Engineer: The target is a tetrapod sulfurtransferase, possibly one domain of it: EGTQAGGSLKSIKGSWHNFCTAIFKDVTYKELKNLLNSKKIMLIDVRETWEIVEYGKIPGSVNIPLDEVGEALQMHPKDFKEKYNEVKPSKSDSLVFSCLAGVRSKKALDMAMSLGFNSAQHYAGGWKEWATYEFSEKKQEN

The starting antibody Fv, numbered sequentially along each chain: VH: EVKLVESGPELKKPGETVKISCKASGFTFTDSYMNWVKQAPGKGLKWMGWIDVDTGEPTYADDFKGRFAFSLETSASTAYLQINNLKNEDTATYFCARSHLDKLYLDYWGQGTTLTVSS VL: DIVMTQAPATLSVTPGDRVSLSCRASQSVVYFVYWYQQKSHESPRLLLKYAKTPESGIPSRFSGSGSGSDFTLTINSVEPEDVGMYYCQNDVSRPPTFGGGTKLEIK

A model of the two together, with the target as the first chain:
Amino acid sequence: EGTQAGGSLKSIKGSWHNFCTAIFKDVTYKELKNLLNSKKIMLIDVRETWEIVEYGKIPGSVNIPLDEVGEALQMHPKDFKEKYNEVKPSKSDSLVFSCLAGVRSKKALDMAMSLGFNSAQHYAGGWKEWATYEFSEKKQEN
Amino acid sequence: EVKLVESGPELKKPGETVKISCKASGFTFTDSYMNWVKQAPGKGLKWMGWIDVDTGEPTYADDFKGRFAFSLETSASTAYLQINNLKNEDTATYFCARSHLDKLYLDYWGQGTTLTVSS
Amino acid sequence: DIVMTQAPATLSVTPGDRVSLSCRASQSVVYFVYWYQQKSHESPRLLLKYAKTPESGIPSRFSGSGSGSDFTLTINSVEPEDVGMYYCQNDVSRPPTFGGGTKLEIK
């Protein structure tokens, strides 16, 4: 199951559990902005560090490049704090993965779920969508 | 070394079908979108669409919905462009080009396949 | 769809000239613009990504600028080998679209 063609999973209609599971794995721009403002999640940006330095980041995100995600989620909490300057998330914490346009973040999501982070989601729109919306909002304010 | 090698030139008549191949090597094929780009003689580049190599789902630009089909042979790391019911206006060079992961710019290009459609 | 408009259509220059090629988007593409060079009888090659970041192996005389809807490719000192077509592309719209191209030629 699990098409991401929309919020409706008609082939499995009638199961609230399946519907909620599918919806919770892909976060929209507005949902993400609300979640960040309420500080209910850890947003992990899996782009390469040079992408962050050159082009910016979603405010509040922690950069953990895709190739580091597996090790990062398994390392000792002290090491995680030293390396990423954040408290290592527990398996019950709400994690959202993001990248440029959703490909790397989906791989990170799958990895995290295989490691027991079952509440993990991803922001499929990524930095590209975020920057596009934020640029438009900034232009309106001017 | 990333390489995209396209099949050789084609000479066809209107109404026929052509299938152009693009064989990839040097990277994980399923980590890509394979793009197709048309260039008519003396004209610019026109994006035709792509196929998500991981899912097999094609996306076509509006002008290329209908007679054009993208497909894959993943075990052979090969993408295909099929053009049905050929028309004289299909005379062009067709390029395959790679987008890696979600970096959607076209970083590697095939050498191009020249298609001539004439009576 | 986002229309990418390139100007001029043809640019005739003398080696050593500093030249600028324009690319304008019909709506904001932030900085998600890519530049390609196509020499005669060759495949295109990627020059710049994200409006200004050179691809590996691209000579330093190529630079890019702009954000929003107006972008410029600059060649600081044109060399004879730079003759060819230059295309811009955005990938904010789906599908991504190319501009019509600018032909660079030597007088």
């Amino acid at each position: 199951e699990g098409t991401q063609a929309g919020g409706s999973l008609k082939s499995i209609k009638g199961s609230w559990h399946n519907f909620c599971t599918a919806i919770f794995k892909d976060v929209t721009y507005k949902e993400l902005k609300n979640l960040l403002n309420s500080k209910k999640i850890m947003l992990i940006d899996v782009r390469e560090t040079w992408e962050i330095v050159e082009y910016g980041k979603i405010p509040g995100s922690v950069n953990i490049p895709l190739d580091e995600v597996g090790e990062a989620l398994q390392m000792h909490p002290k090491d995680f704090k030293e390396k990423y300057n954040e408290v290592k998330p527990s398996k019950s914490d709400s994690l959202v993965f993001s990248c440029l346009a959703g490909v790397r973040s989906k791989k990170a999501l799958d990895m995290a779920m295989s490691l027991g982070f079952n509440s993990a989601q991803h922001y499929a729109g990524g930095w590209k969508e975020w920057a596009t919306y934020e640029f438009s909002e900034k232009k309106q304010e001017n | 070394e990333v390489k995209l090698v396209e099949s050789g030139p084609e000479l066809k008549k209107p109404g026929e079908t052509v299938k152009i191949s693009c064989k990839a090597s040097g990277f994980t094929f399923t980590d890509s979108y394979m793009n197709w780009v048309k260039q008519a003689p003396g004209k610019g580049l026109k994006w035709m669409g792509w196929i998500d190599v991981d899912t097999g789902e094609p996306t076509y630009a509006d002008d290329f919905k209908g007679r054009f089909a993208f497909s894959l042979e993943t075990s052979a790391s090969t993408a295909y462009l099929q053009i049905n019911n050929l028309k004289n206006e299909d005379t062009a060079t067709y390029f395959c080009a790679r987008s890696h992961l979600d970096k959607l710019y076209l970083d590697y290009w095939g050498q191009g396949t020249t298609l001539t459609v004439s009576s | 769809d986002i229309v990418m408009t390139q100007a001029p259509a043809t640019l005739s220059v003398t080696p050593g000239d500093r030249v600028s090629l324009s690319c304008r988007a019909s709506q904001s593409v932030v900085y998600f613009v890519y530049w390609y060079q196509q020499k005669s009888h060759e495949s295109p090659r990627l020059l710049l990504k994200y409006a200004k970041t050179p691809e590996s192996g691209i000579p330093s005389r190529f630079s890019g600028s702009g954000s929003g809807s107006d972008f410029t490719l600059t060649i600081n000192s044109v060399e004879p080998e730079d003759v060819g077509m230059y295309y811009c592309q955005n990938d904010v719209s789906r599908p991504p679209t190319f501009g019509g191209g600018t032909k660079l030629e030597i007088k």

Where is the site?

Analyst: It spans the target's Cys99–Gly102 loop and helical residues including Tyr55, Val103, Arg104, Lys107, Trp127, Lys128, Thr132 and Phe135. Antibody residues carry VH or VL; the rest are the target's. All structures and binding effects here are computed, not measured.

Engineer: What does VH Asp31→Arg/VL Tyr31→Leu do to complex formation?

Analyst: It is predicted to disfavor it, leaving no reliable pose. In CDR-H1, VH Asp31 pairs with Lys107, which arginine would probably repel. In CDR-L1, VL Tyr31 packs against Tyr55 and hydrogen-bonds to its backbone and to Trp127, bonds leucine's side chain cannot make. Either loss could matter.

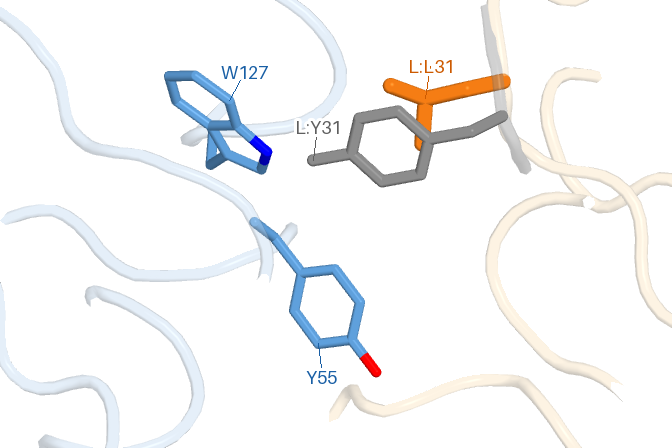
VL Tyr31→Leu beside Tyr55 and Trp127, with the old side chain gray, the new one orange and target residues blue. These views use one predicted model apiece and draw its polar contacts as dashes; the description keeps to bonds found in a majority of the models.

Engineer: Does VL Val30→Leu/Phe32→Trp bind better?

Analyst: No, predicted binding falls, and the pose is uncertain. Both sit in CDR-L1, VL Val30 against Thr132 and Phe135, VL Phe32 against Lys128. Larger side chains may crowd that helix.

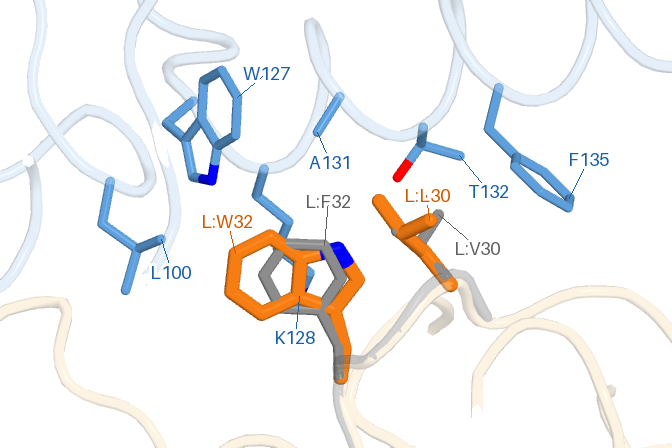
VL Val30→Leu/Phe32→Trp with Lys128, Thr132 and Phe135.

Engineer: Would VL Phe32→Tyr/Val92→Leu raise or lower binding?

Analyst: Lower it, the model suggests, with no dependable placement. Tyrosine adds a hydroxyl to the ring against Lys128, while leucine enlarges a CDR-L3 residue that only grazes Thr132. Space may again be limiting.

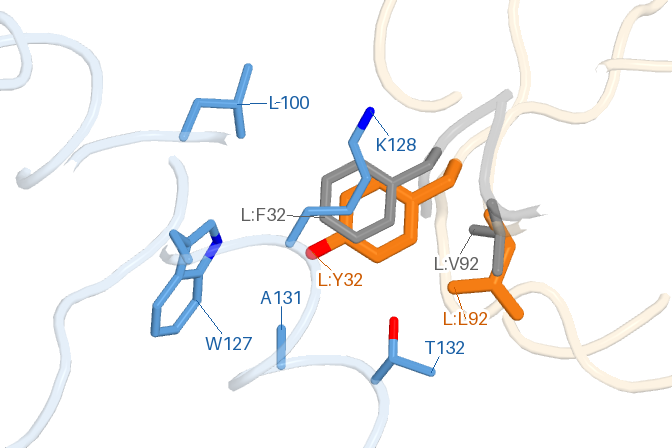
VL Phe32→Tyr/Val92→Leu with Lys128, Ala131 and Thr132.

Engineer: How does VH Leu101→Phe/VL Ser28→Val affect complex formation?

Analyst: It is predicted to leave it about unchanged, so the parent stays. In CDR-H3, phenylalanine keeps leucine's contact with Arg104 and adds Lys107. In CDR-L1, valine rests on Phe135 as serine does. Opposing effects could be canceling.

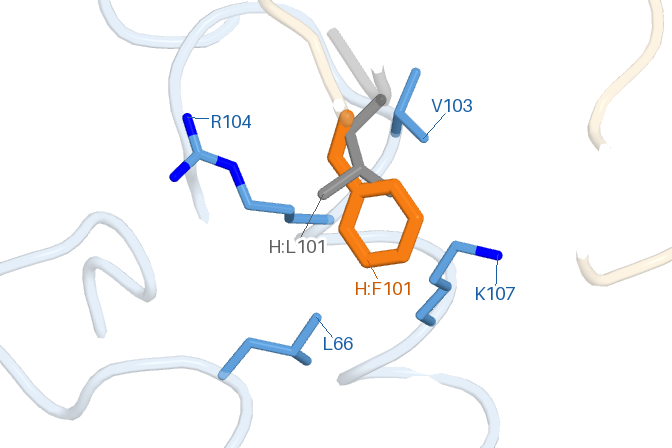
VH Leu101→Phe with Val103, Arg104 and Lys107.

Engineer: Is VH Asp102→Thr/VL Asp91→Ser an improvement?

Analyst: No, it is expected to bind worse and finds no convincing pose. VH Asp102, in CDR-H3, hydrogen-bonds to the Leu100–Gly102 backbone and forms a salt bridge with Arg104. VL Asp91, in CDR-L3, pairs with Lys128. Neutral hydroxyls cannot replace either charge, a likely cause.

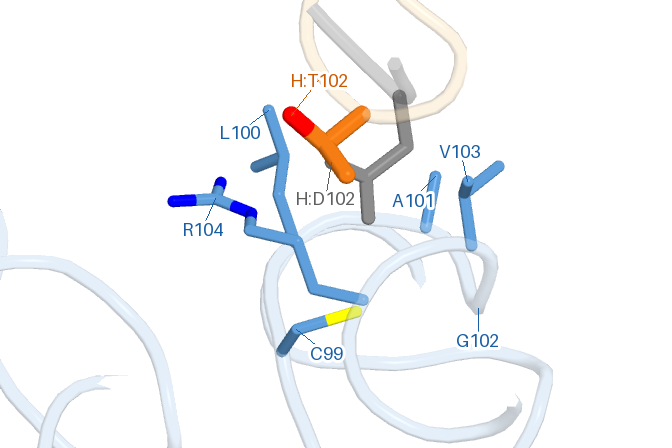
VH Asp102→Thr with the target's Cys99–Arg104 stretch.

Engineer: Which way does VH Leu101→Asp/VL Val92→Tyr move binding?

Analyst: Down, by prediction, with the pose unresolved. Aspartate might suit Arg104's charge, but it gives up leucine's greasy packing there. Tyrosine also adds considerable bulk near Thr132, so the cause is ambiguous.

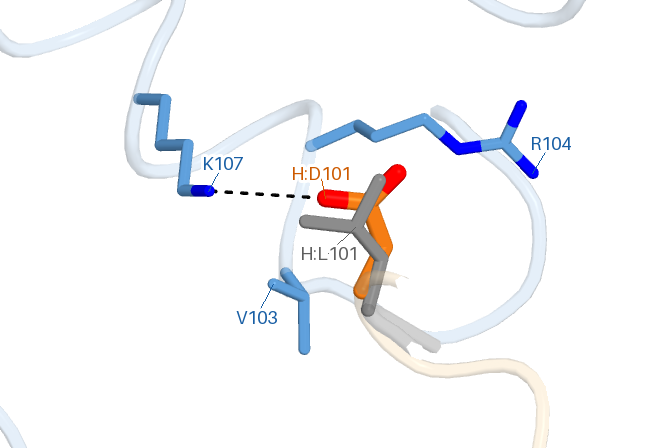
VH Leu101→Asp with Val103, Arg104 and Lys107.

Engineer: What is the forecast for VH Tyr33→Arg/VL Tyr31→Leu?

Analyst: The complex is predicted to be less favorable, its arrangement unclear. CDR-H1 trades a ring lying on Val103 for a positive charge facing a basic helix, and VL again loses the tyrosine that bonds to Tyr55 and Trp127.

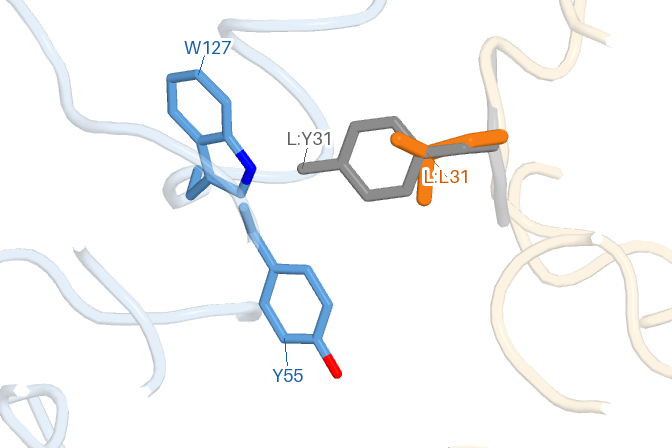
VL Tyr31→Leu with Tyr55 and Trp127.

Engineer: Does VH Leu104→Val/VL Tyr31→Leu help?

Analyst: No, modeled binding weakens, without a trustworthy pose. VH Leu104, in CDR-H3, merely brushes Lys128. All three variants with VL Tyr31→Leu fare worse, which points to the tyrosine's hydrogen bonds and packing, though none isolates it.

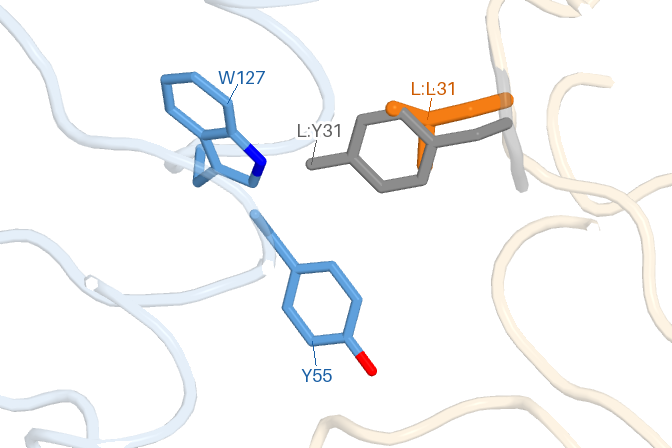
VL Tyr31→Leu near Tyr55 and Trp127.

Engineer: Would VH Tyr33→Met/Lys103→Glu strengthen or weaken binding?

Analyst: Strengthen it, according to the prediction, making this the parent. VH Lys103, in CDR-H3, sits close to the similarly charged Arg104; glutamate removes that pairing and lightly touches Leu100. Methionine lacks the tyrosine's steady contact with Val103, while VL Val92 gains one with Lys128. Relieved repulsion is a plausible explanation.

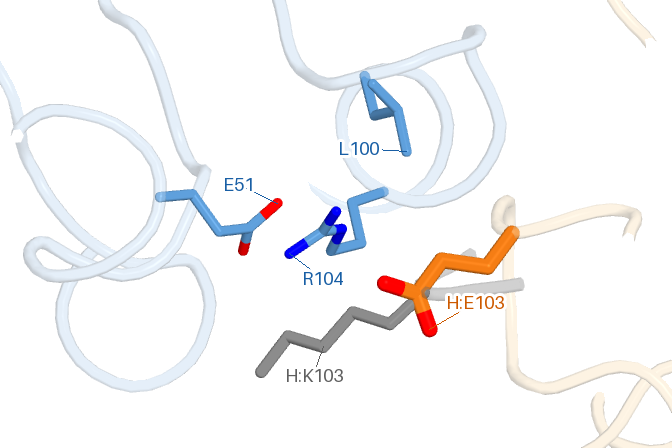
VH Lys103→Glu with Glu51, Leu100 and Arg104.

Engineer: What happens to the complex with VH His100→Glu/VL Ser28→Asn?

Analyst: Its formation is predicted to be favored, and both changes carry forward. Asparagine keeps serine's Phe135 contact and adds hydrogen bonds to Ser136 and the Thr132 backbone. VH position 100, in CDR-H3, has no steady contact either way, but neighboring VH Leu101 gains Lys107, and VH Asp102 swaps a backbone bond from Leu100 to Arg104. Either change could contribute.

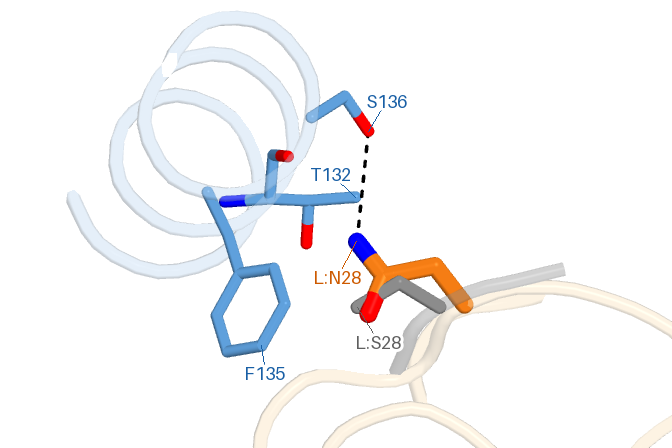
VL Ser28→Asn with Thr132, Phe135 and Ser136.

Engineer: Does VH Val53→Ala/VL Ser93→Thr bind better?

Analyst: No, predicted binding stays about level, and the parent stands. These CDR-H2 and CDR-L3 positions make no lasting target contact before or after. A new bond from the VL Asp91 backbone to Lys128 brings no evident benefit.

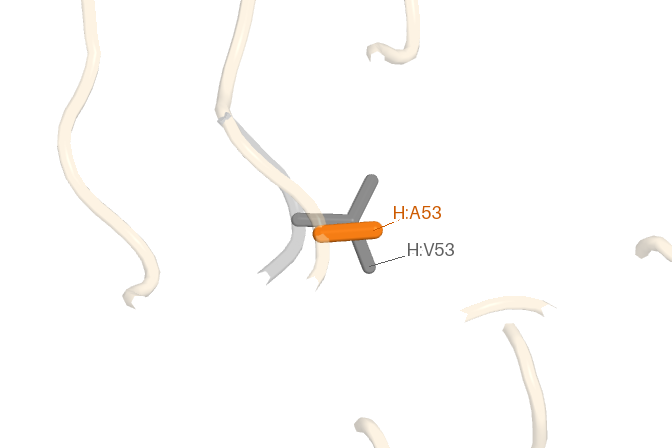
Close-up of VH Val53→Ala.

Engineer: Would VH Leu104→Gly alone raise or lower binding?

Analyst: Raise it, the model predicts, so it joins the parent. The leucine by now has no steady contact, and glycine only skims Lys128. Contacts don't explain the gain; perhaps glycine lets CDR-H3 settle more comfortably.

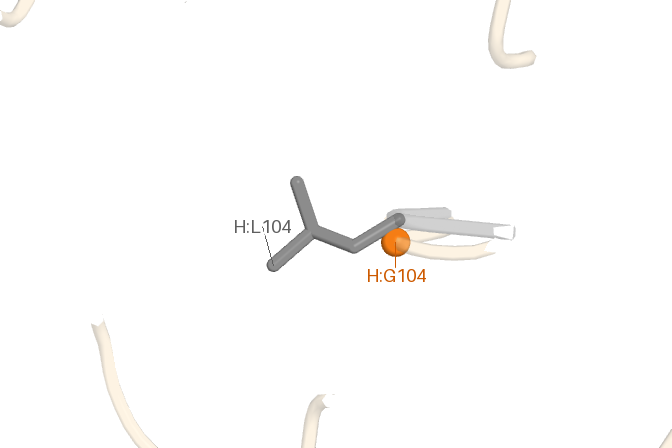
Close-up of VH Leu104→Gly.

Engineer: How does complex formation respond to VH Asp54→Tyr/VL Asp91→Pro?

Analyst: It is predicted to be strongly disfavored, with no credible pose. In the parent, VH Asp54 of CDR-H2 forms a salt bridge with Lys107, and VL Asp91 another with Lys128. Both charges go, and proline may also distort CDR-L3.

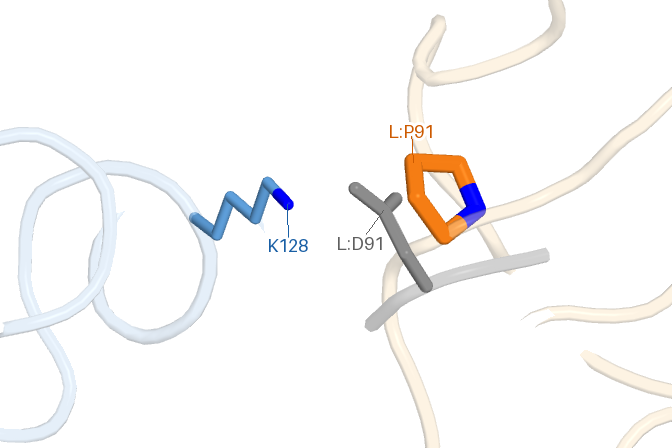
VL Asp91→Pro with Lys128.

Engineer: Is VH Asp54→Thr by itself better?

Analyst: No, it is expected to bind worse. The salt bridge to Lys107 dwindles to a faint touch. As this is the only change, it suggests that the negative charge here matters.

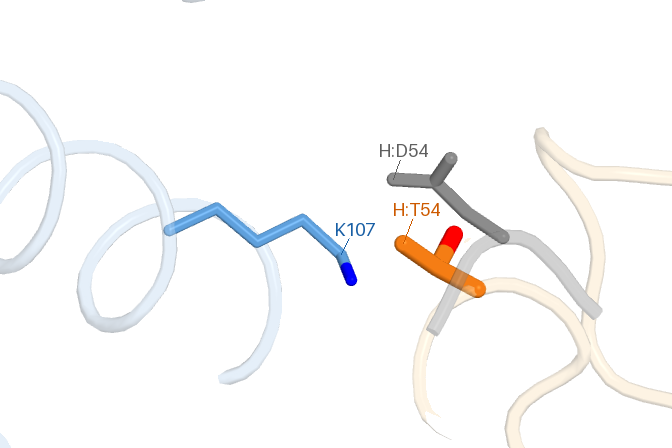
VH Asp54→Thr with Lys107.

Engineer: Which way does VL Pro54→Leu/Arg94→Leu shift binding?

Analyst: Upward, by prediction, giving a new parent. Neither position, in CDR-L2 and CDR-L3 respectively, holds the target before or after. Elsewhere, the VH Asp102 and VL Asp91 backbones gain bonds to Lys128, though the latter residue loses its packing there, and VL Tyr31 regains packing against Tyr55. The effect looks indirect, perhaps through loop shape or reduced positive charge.

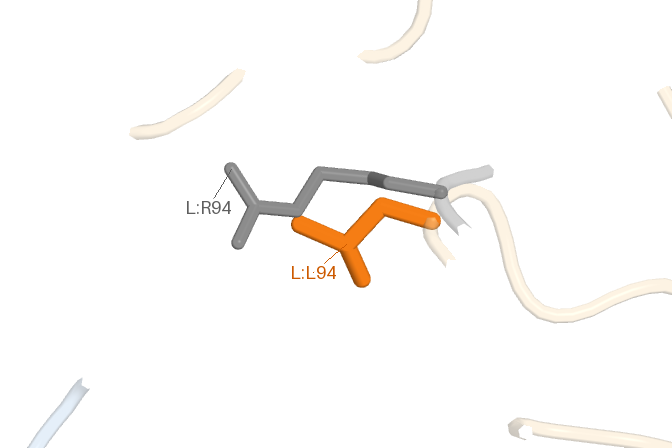
Close-up of VL Arg94→Leu.

Engineer: What does VH Met33→Arg/Leu101→Val do to the complex?

Analyst: It is predicted to be much less favorable. In this parent, VH Met33 lies against Val103, and VH Leu101 spans Val103, Arg104 and Lys107. Arginine hardly reaches Val103, and valine keeps only that residue. CDR-H2 also lets go: VH Trp50 loses Val103, and VH Asp52 and Asp54 lose Lys107. Added positive charge and reduced packing may both contribute.

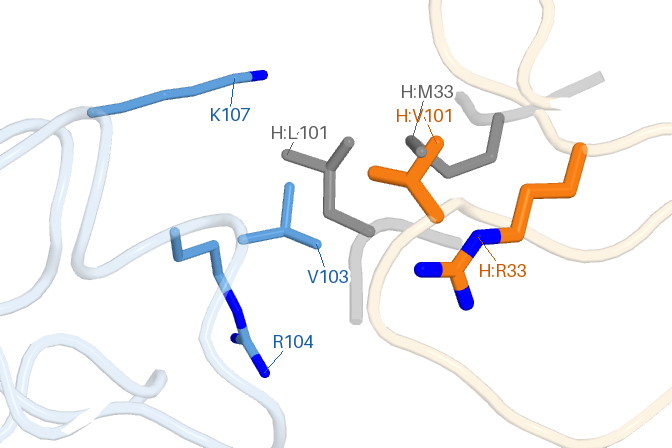
VH Met33→Arg/Leu101→Val with Val103, Arg104 and Lys107.

Engineer: Does VH Leu101→Phe alone improve binding?

Analyst: No, predicted binding drops sharply. The ring retains only Arg104 of leucine's three partners. VH Trp50 loses Val103, and VH Asp102 loses its packing and backbone bond with Arg104. The earlier variant containing this change is roughly neutral, but has a different parent and a second change. This more extensive interface may leave less room for a rigid ring.

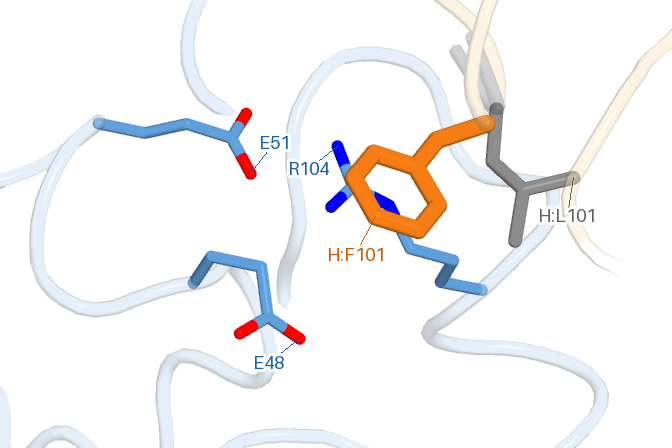
VH Leu101→Phe with Glu48, Glu51 and Arg104.

Engineer: Which design comes out best overall?

Analyst: The one carrying VH Tyr33→Met/His100→Glu/Lys103→Glu/Leu104→Gly and VL Ser28→Asn/Pro54→Leu/Arg94→Leu. It is predicted to bind far better than the start, with a confidently modeled interface.

Its sequence: VH: EVKLVESGPELKKPGETVKISCKASGFTFTDSMMNWVKQAPGKGLKWMGWIDVDTGEPTYADDFKGRFAFSLETSASTAYLQINNLKNEDTATYFCARSELDEGYLDYWGQGTTLTVSS VL: DIVMTQAPATLSVTPGDRVSLSCRASQNVVYFVYWYQQKSHESPRLLLKYAKTLESGIPSRFSGSGSGSDFTLTINSVEPEDVGMYYCQNDVSLPPTFGGGTKLEIK

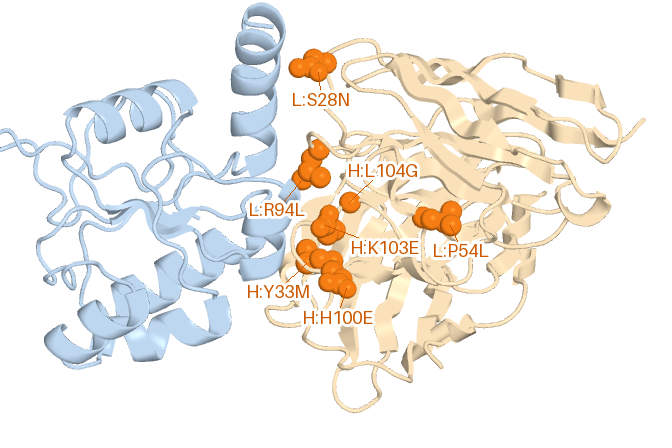
The final complex, target pale blue and binder pale orange, with side chains that differ from the start as orange spheres.

Engineer: So what does this target want from a binder?

Analyst: The predictions favor acids facing its basic residues: VH Asp102 at Arg104 and the Ala101–Arg104 backbone, VH Asp52 and Asp54 at Lys107, and VL Asp91 at Lys128. Val103 takes hydrophobic cover from VH Met33, Trp50 and Leu101, the leucine also reaching Arg104 and Lys107. Glycine is preferred to leucine at VH 104.

On the VL side, they favor Tyr31 and Tyr50 against the target's Tyr55, with VL Tyr31 also bonding to Trp127. VL Phe32 covers Lys128, compact VL Val30 fits by Thr132, and the VL Asn28 amide bonds to that residue's backbone.

They argue against removing those aspartates or VL Tyr31, enlarging VL 30 and 32, replacing VH Leu101, or putting positive charge near Arg104 and Lys107, though much of this rests on paired changes. Extra acid needs care too, since VH Glu103 ends up near the target's Glu51.